The target, a putative quinol monooxygenase from Acidocella sp.: MAQSEQIHVFAILIAQPGKEQILRDALLAMIEPTKKEPGCISYMIHQDQKNPAAFYFFEIYKDQAATDFHMGSPYLAALVDEVGPILTAPPVIAQTKLIGGS

The starting binder, a nanobody: QVQLVESGGGLVQTGDSLRLSCAASGRTSSINTMGWFRQAPGKERELVAAISGSGDLTYYADFAKGRFTISRDNAKNMLYLRMSSLKPEDTAVYYCAAIDYSLEGNRLIVYKYWGQGTQVTVSS

Modelled complex:
């Protein structure tokens, strides 16, 4: 599939103080259902080394339809319902196109 | 501007089955993910089950797995919850919900549209 169709998604979720492990576990549980999505190419979750409450996603979907499929999933709805009250702010999400790299 | 109306609640006995219905109206073409929530007296509202816009994917809370089935009929703009093997702890007000996401700037904002709720009471 052509990389010009791919959508690269970056997301940031930050736990409230004392909620770091709860958030971590909830986010990791997303990997199993998301990797089964036919259009999910990559689904990577990172924790900030200096701020353990901050979690960063890098996700790759084959096209916009695959991105929309993930955004409409019921397990994402369940995640957002579960973790929304323990975040410091609504998640940052950016859908992007790759414009360069090595 | 989605309006949701639940029906099908009532008083039943332990072990009974019940089907809840939710009629959606208004801007139904923008509805994607839908779900059922419940709230028992003195408890927080909790997710029971959710279903994707196409109806292909479902999610169930642990207490609902194997007993409850969520489904939707997009031609009729209906959402259903079939509940079987009901227990007294399932007693709650059940709410139909439509879940919509918006990117406001680079922030994901969740909008939930709620029905009025339908009471389910399961006697021992």
């Amino acid at each position: 599939m052509a990389q010009s169709e791919q959508i690269h998604v970056f997301a940031i979720l930050i736990a409230q103080p004392g909620k770091e492990q709860i958030l971590r576990d909830a986010l990791l549980a997303m990997i199993e259902p998301t990797k089964k999505e036919p259009g999910c190419i990559s689904y990577m979750i990172h924790q900030d080394q200096k701020n353990p409450a901050a979690f960063y996603f890098f996700e790759i979907y084959k096209d916009q339809a695959a991105t929309d499929f993930h955004m409409g999933s019921p397990y994402l709805a369940a995640l957002v319902d579960e973790v929304g009250p323990i975040l410091t702010a609504p998640p940052v999400i950016a859908q992007t196109k790759l414009i360069g790299g090595s | 501007q989605v309006q949701l109306v639940e029906s099908g609640g009532g008083l039943v006995q332990t072990g009974d089955s019940l089907r809840l219905s939710c009629a959606a109206s208004g801007r139904t073409s923008s509805i994607n993910t839908m779900g059922w929530f419940r709230q028992a007296p003195g408890k927080e509202r909790e997710l029971v089950a959710a279903i994707s816009g196409s109806g292909d994917l479902t999610y169930y809370a642990d207490f609902a797995k194997g007993r409850f089935t969520i489904s939707r009929d997009n031609a009729k703009n209906m959402l259903y919850l079939r509940m079987s093997s009901l227990k007294p702890e399932d007693t709650a007000v059940y709410y139909c919900a439509a879940i919509d996401y918006s990117l406001e700037g680079n922030r994901l904002i969740v909008y939930k549209y709620w029905g009025q709720g339908t009471q389910v009471t399961v006697s021992s």

The site comprised a mostly helical stretch of the target, Phe69 to Asp81, and a loop and strand, Ala89 to Gln95. The binder's CDR1, CDR2 and framework lay against the first, while CDR3 reached both. Numbering is sequential along each chain, without an antibody scheme. All structures and binding outcomes here are predictions, unsupported by experimental affinity measurements.

## Trial 1

The binder received valine in place of Thr33, asparagine in place of Ser52 and leucine in place of Tyr101. Thr33 had hydrogen-bonded to the target's Gly72 backbone, while the other two only grazed the helical stretch.

The modelled interface improved, and this variant became the incumbent, the best design so far. Val33 rested on the target's Pro74 and Ala77, and Leu101 on Leu76 and Ala77; Asn52 remained marginal. Aliphatic side chains probably suited this nonpolar patch, although no swap could be credited individually.

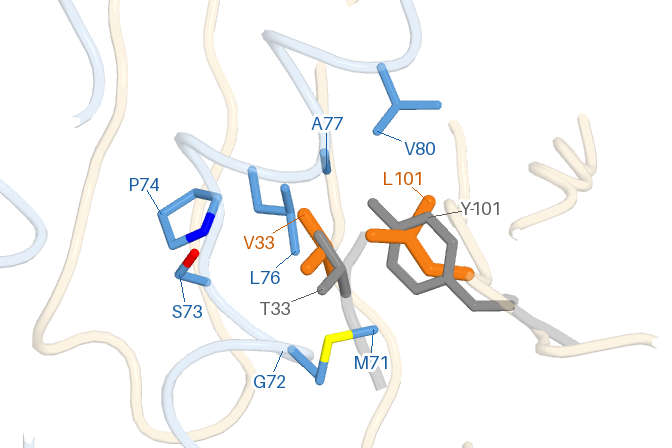
Valine in place of Thr33 and leucine in place of Tyr101 near the target's Pro74, Leu76 and Ala77, with old side chains gray, new ones orange and target residues blue. In every panel, a dashed line is a polar contact in that particular model; the description keeps to bonds found in a majority of the models.

## Trial 2

Next came tryptophan in place of Val33 and glutamine in place of both Asn52 and Arg107. Val33 had covered the target's Pro74 and Ala77, Asn52 had brushed Gly72 and Pro74, and Arg107 had lain against Pro90 and Val92, hydrogen-bonding to the Pro90 backbone.

The variant underperformed badly in silico and could not be placed reliably on the target. Crowding by tryptophan and loss of the arginine's contacts were both plausible causes.

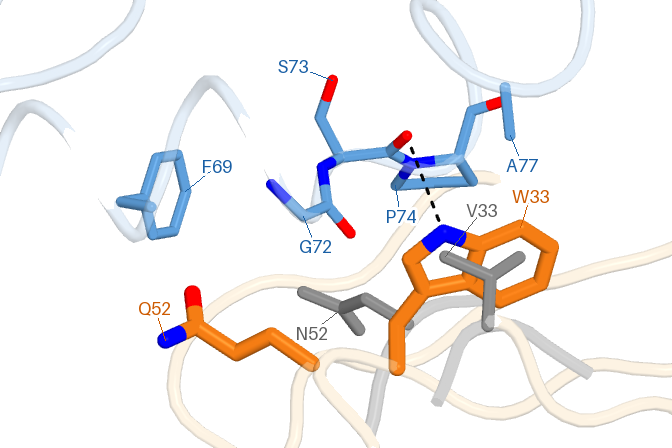
Tryptophan in place of Val33 and glutamine in place of Asn52, near the target's Gly72, Pro74 and Ala77.

## Trial 3

This trial put leucine in place of Asn52, isoleucine in place of Leu57, phenylalanine in place of Leu101 and glycine in place of Asn106. Asn52 had been peripheral, whereas Leu57 had touched the target's Phe69 and Pro74, Leu101 had touched Leu76 and Ala77, and Asn106 had shared a backbone hydrogen bond with Ile93.

The set was predicted to be very harmful, leaving no dependable binding geometry. Altered side-chain shapes or a glycine-loosened CDR3 might have been responsible.

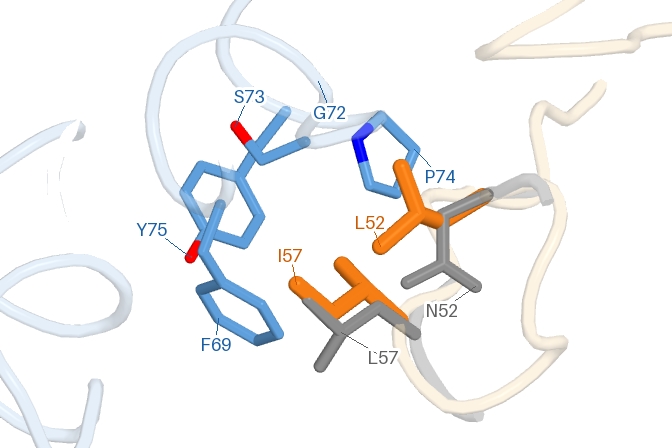
Isoleucine in place of Leu57 and leucine in place of Asn52, overlaid on the incumbent's pose near the target's Phe69 and Pro74.

## Trial 4

A single swap put glycine in place of Leu101, which had covered the target's Leu76 and Ala77.

The modelled interface deteriorated sharply, and the binder's position became uncertain. Glycine has no side chain to bury and adds flexibility, so the leucine probably supplied both hydrophobic contact and loop stability.

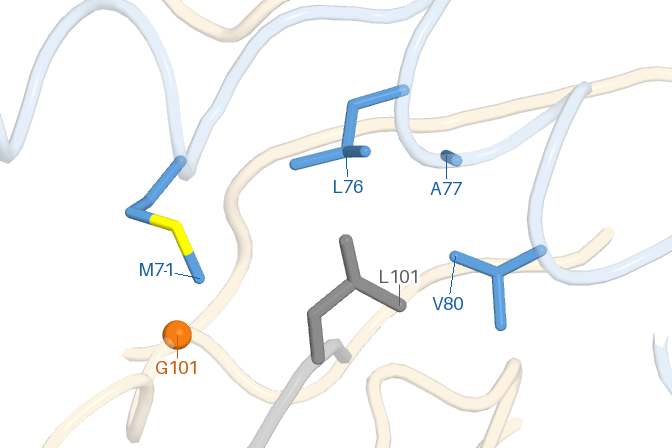
Glycine in place of Leu101, overlaid on the incumbent's pose beside the target's Leu76 and Ala77.

## Trial 5

The swaps were arginine in place of both Ile99 and Asn106, and phenylalanine in place of Leu101. Ile99 had skimmed the target's Ala77, Leu101 had met Leu76 and Ala77, and Asn106 had paired with the Ile93 backbone.

In silico, the variant underperformed by a wide margin. Arg99 formed a salt bridge with the target's Asp81, and Arg106 kept the backbone bond while reaching Ala94. However, Phe101 touched only Ala77, and the binder's Phe37 and Val110 lost the target's Asp81 and Val80, respectively. The new contacts apparently could not repay the lost packing.

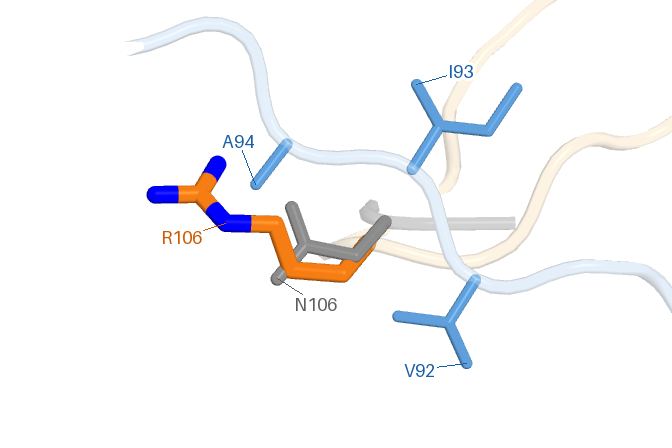
Arginine in place of Asn106, beside the target's Val92, Ile93 and Ala94.

## Trial 6

Arginine was tried in place of Asn52, which had only brushed the target's Gly72 and Pro74.

The swap was predicted to be harmless but brought no clear gain, so the incumbent stayed. Arg52 lay against the target's Phe69 and hydrogen-bonded to the backbones of Phe69 and Gly72. The cost of immobilizing a long, charged side chain may have offset these bonds.

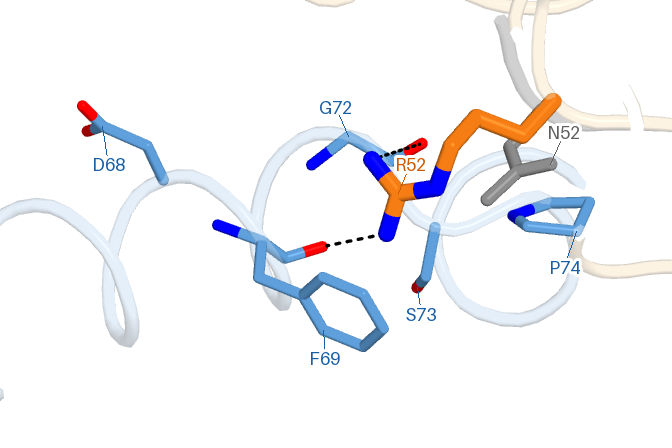
Arginine in place of Asn52, near the target's Phe69 and Gly72.

## Trial 7

CDR3 received asparagine in place of Gly105, which had no persistent target contact.

This variant outperformed the incumbent in silico and replaced it. Asn105 also stayed clear of the target, but the binder's Ile99, Leu103 and Asn106 gained contacts with the target's Ala77, Met71 and Ala94, respectively. Replacing glycine may have steadied the loop in a better-fitting shape.

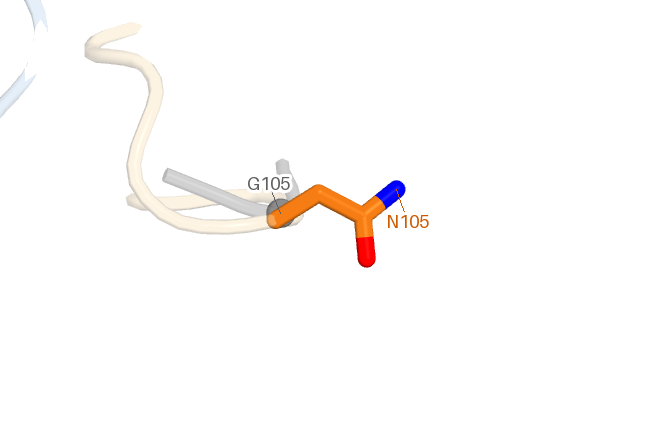
Asparagine in place of Gly105, with no target residue close enough to draw.

## Trial 8

Threonine went in place of Val110, which had rested on the target's Val80.

The swap was predicted to be severely harmful, and no reliable complex emerged. Threonine resembles valine in shape but carries a hydroxyl instead of one methyl group, which suggested that this contact needed to be nonpolar.

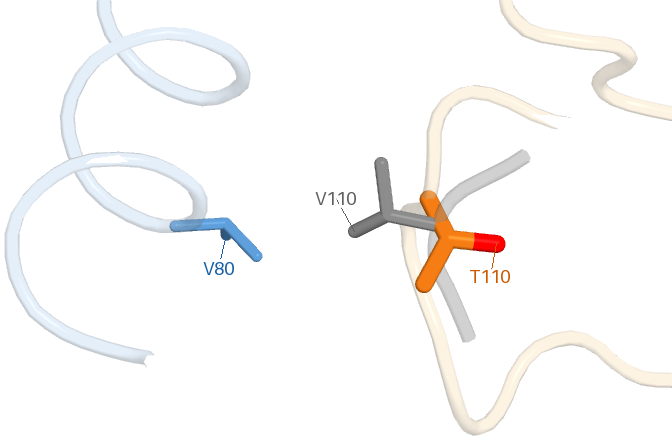
Threonine in place of Val110, beside the target's Val80.

## Trial 9

Here arginine stood in place of Asp100, a residue without lasting target contact.

The modelled interface deteriorated greatly, with no trustworthy placement of the binder. The contacts offered no explanation, though the charge reversal might have disturbed CDR3 itself.

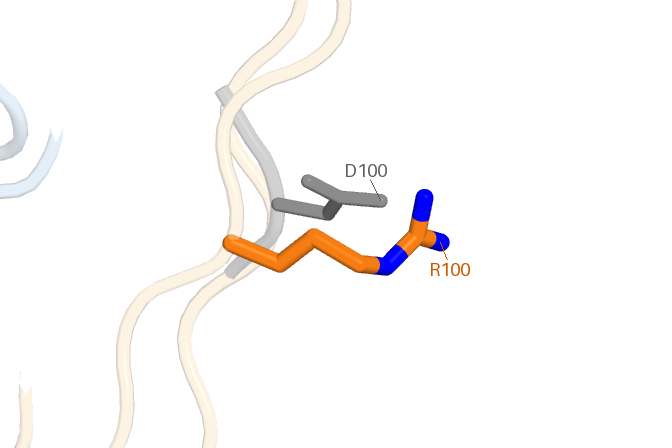
Arginine in place of Asp100, with no target residue in drawing range.

## Trial 10

CDR1 received aspartate in place of Ser29, which lay outside the interface.

The modelled interface was essentially unchanged, and the swap was not retained. Asp29 likewise made no regular contact, so its charge probably faced solvent.

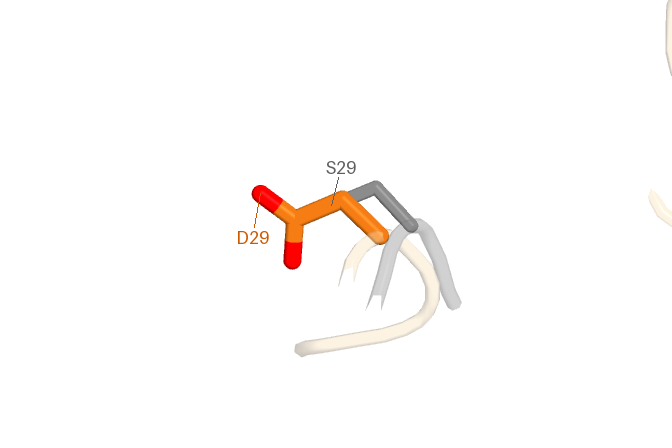
Aspartate in place of Ser29, with no target residue near enough to show.

## Trial 11

The next swap was arginine in place of Glu104, which had not consistently touched the target.

It was predicted to be strongly harmful. Arg104 made no sustained contact either, leaving any cause indirect, perhaps a change in the loop's charge balance.

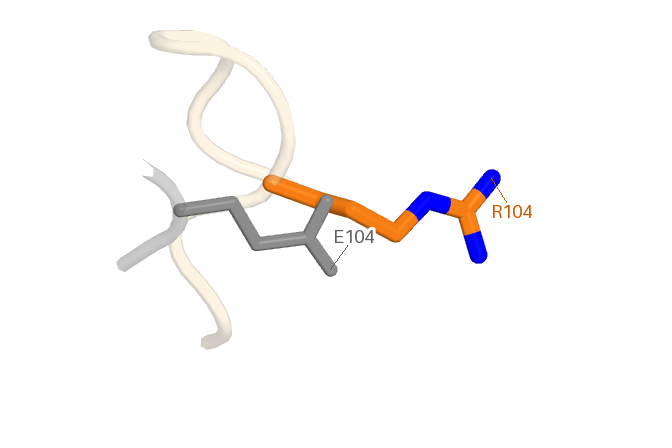
Arginine in place of Glu104, with no target residue close enough to appear.

## Trial 12

Threonine was put in place of Asn32, which had lightly touched the target's Gly72.

The variant fell far short of the incumbent in silico and lacked a credible binding arrangement. So slight a contact hardly explained this; the branched threonine may have reshaped CDR1.

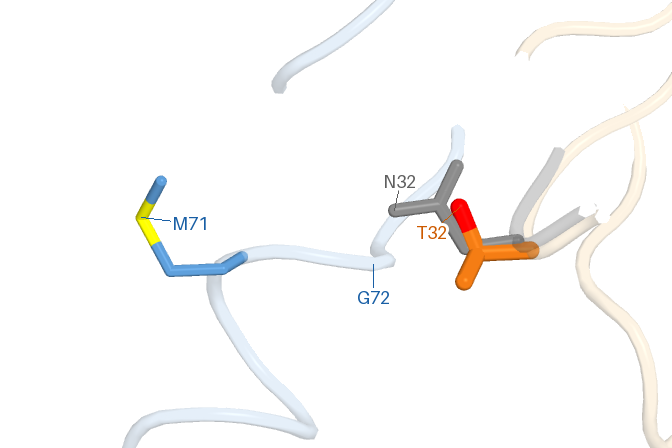
Threonine in place of Asn32, overlaid on the incumbent's pose near the target's Met71 and Gly72.

## Trial 13

This trial combined aspartate in place of Ser29, tryptophan in place of Gly53 and threonine in place of Val110. Only Val110 had made a steady contact, with the target's Val80.

The combination was predicted to be very harmful, and the binder's placement was again unresolved. Thr110 had done similar damage alone and was the likeliest cause.

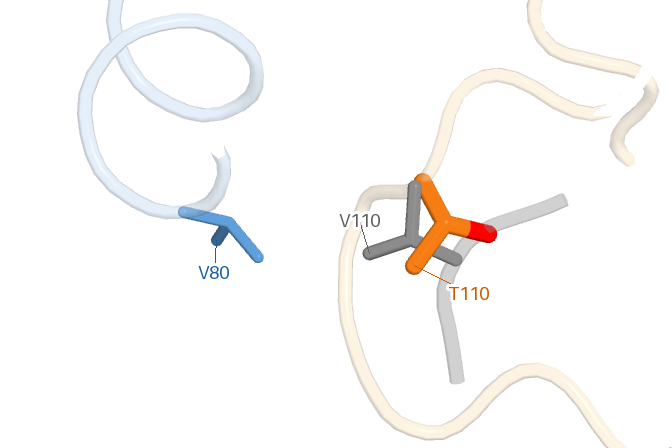
Threonine in place of Val110, overlaid on the incumbent's pose beside the target's Val80.

## Trial 14

The binder received arginine in place of both Asn52 and Asp100, tryptophan in place of Gly53 and glutamate in place of Tyr111. Asn52 had grazed the target's Gly72 and Pro74; the others had no stable contacts.

The modelled interface improved, and all four swaps entered the incumbent. Only Arg52 engaged the target, again touching Phe69 and bonding to the Phe69 and Gly72 backbones. The binder's Ile99 and Ile109 lost the target's Ala77 and Pro90, respectively. Since Arg52 alone had been neutral and Arg100 alone harmful in silico, context evidently mattered. Glu111 may have balanced Arg100's charge, but this was not tested separately.

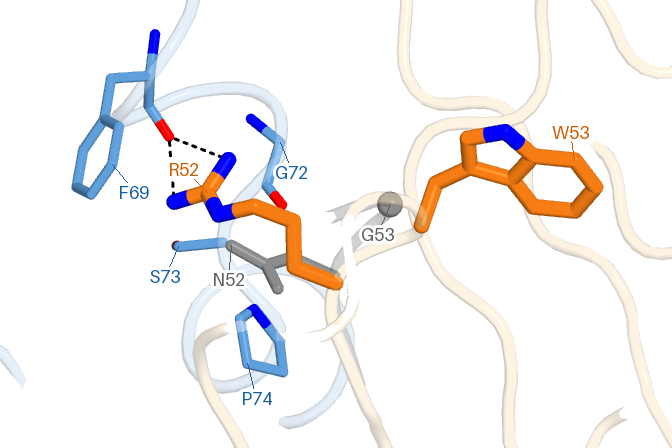
Arginine in place of Asn52 and tryptophan in place of Gly53, with the target's Phe69, Gly72 and Pro74.

## Trial 15

The swaps were lysine in place of Arg52, threonine in place of Asn106 and alanine in place of Leu108. Arg52 had held the target's Phe69 and Gly72, Asn106 had met Ile93 and Ala94, and Leu108 had touched Val80, Pro91 and Ile93.

The variant underperformed heavily in silico. The backbone bonds from positions 106 and 108 survived, but Lys52 lacked arginine's hydrogen bonds, Thr106 lost the target's Ala94, and Ala108 missed Val80. Other contacts shifted too, and a new hydrogen bond from the binder's Tyr59 to the target's Glu82 apparently could not compensate.

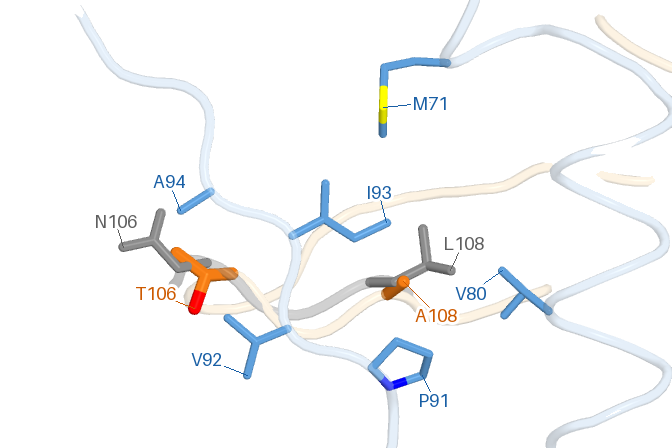
Alanine in place of Leu108 and threonine in place of Asn106, near the target's Val80, Pro91, Ile93 and Ala94.

## Trial 16

Leucine was tried in place of Tyr59, which had spanned the target's Pro74, Tyr75 and Ala78.

The modelled interface deteriorated markedly. Leu59 reached only Pro74, and although the binder's Ile99 regained the target's Ala77, its Leu47 and Ala50 lost Ala78 and Pro74, respectively. The broad aromatic ring had probably helped seat this whole face of the binder.

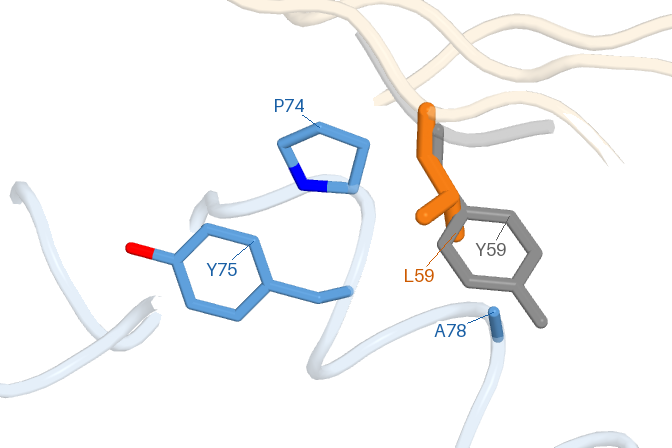
Leucine in place of Tyr59, beside the target's Pro74, Tyr75 and Ala78.

## The resulting design

The best design came from trial 14 and carried Val33, Arg52, Trp53, Arg100, Leu101, Asn105 and Glu111. It far outperformed the starting binder in silico, with a confidently predicted interface.

Its sequence: QVQLVESGGGLVQTGDSLRLSCAASGRTSSINVMGWFRQAPGKERELVAAIRWSGDLTYYADFAKGRFTISRDNAKNMLYLRMSSLKPEDTAVYYCAAIRLSLENNRLIVEKYWGQGTQVTVSS

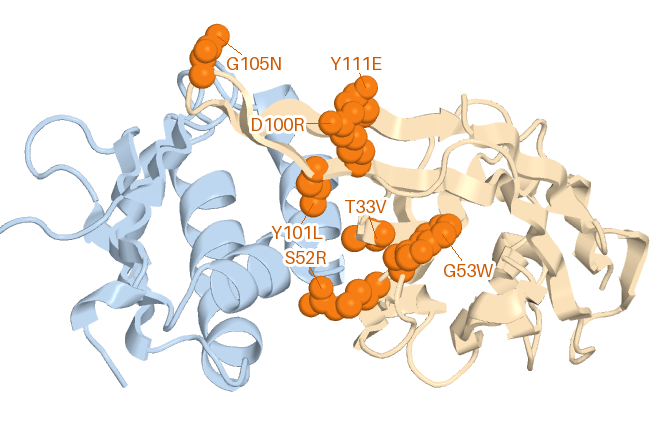
The final complex, with the target pale blue, the binder pale orange and side chains differing from the start as orange spheres.

Against the target's helical stretch, the predictions favored close nonpolar packing: an aromatic ring at binder position 59 over Pro74, Tyr75 and Ala78, leucine at 101 on Leu76 and Ala77, and valine at 110 on Val80. Single swaps supported each of these, while valine at 33 and arginine at 52 were favored only in combinations. Along the target's loop and strand, binder residues 106 to 108 supplied hydrogen bonds to the backbones of Pro90, Pro91 and Ile93, with Leu108 also reaching Val80. The binder's Lys112 kept its salt bridge to the target's Asp81 throughout the successive incumbents.

Away from direct contact, the predictions favored asparagine over glycine at binder position 105. They argued against smaller side chains at 59 and 101, a hydroxyl at 110, threonine at 32, and lone charge reversals at 100 or 104. New polar bonds did not rescue the modelled interface in variants that also gave up hydrophobic packing.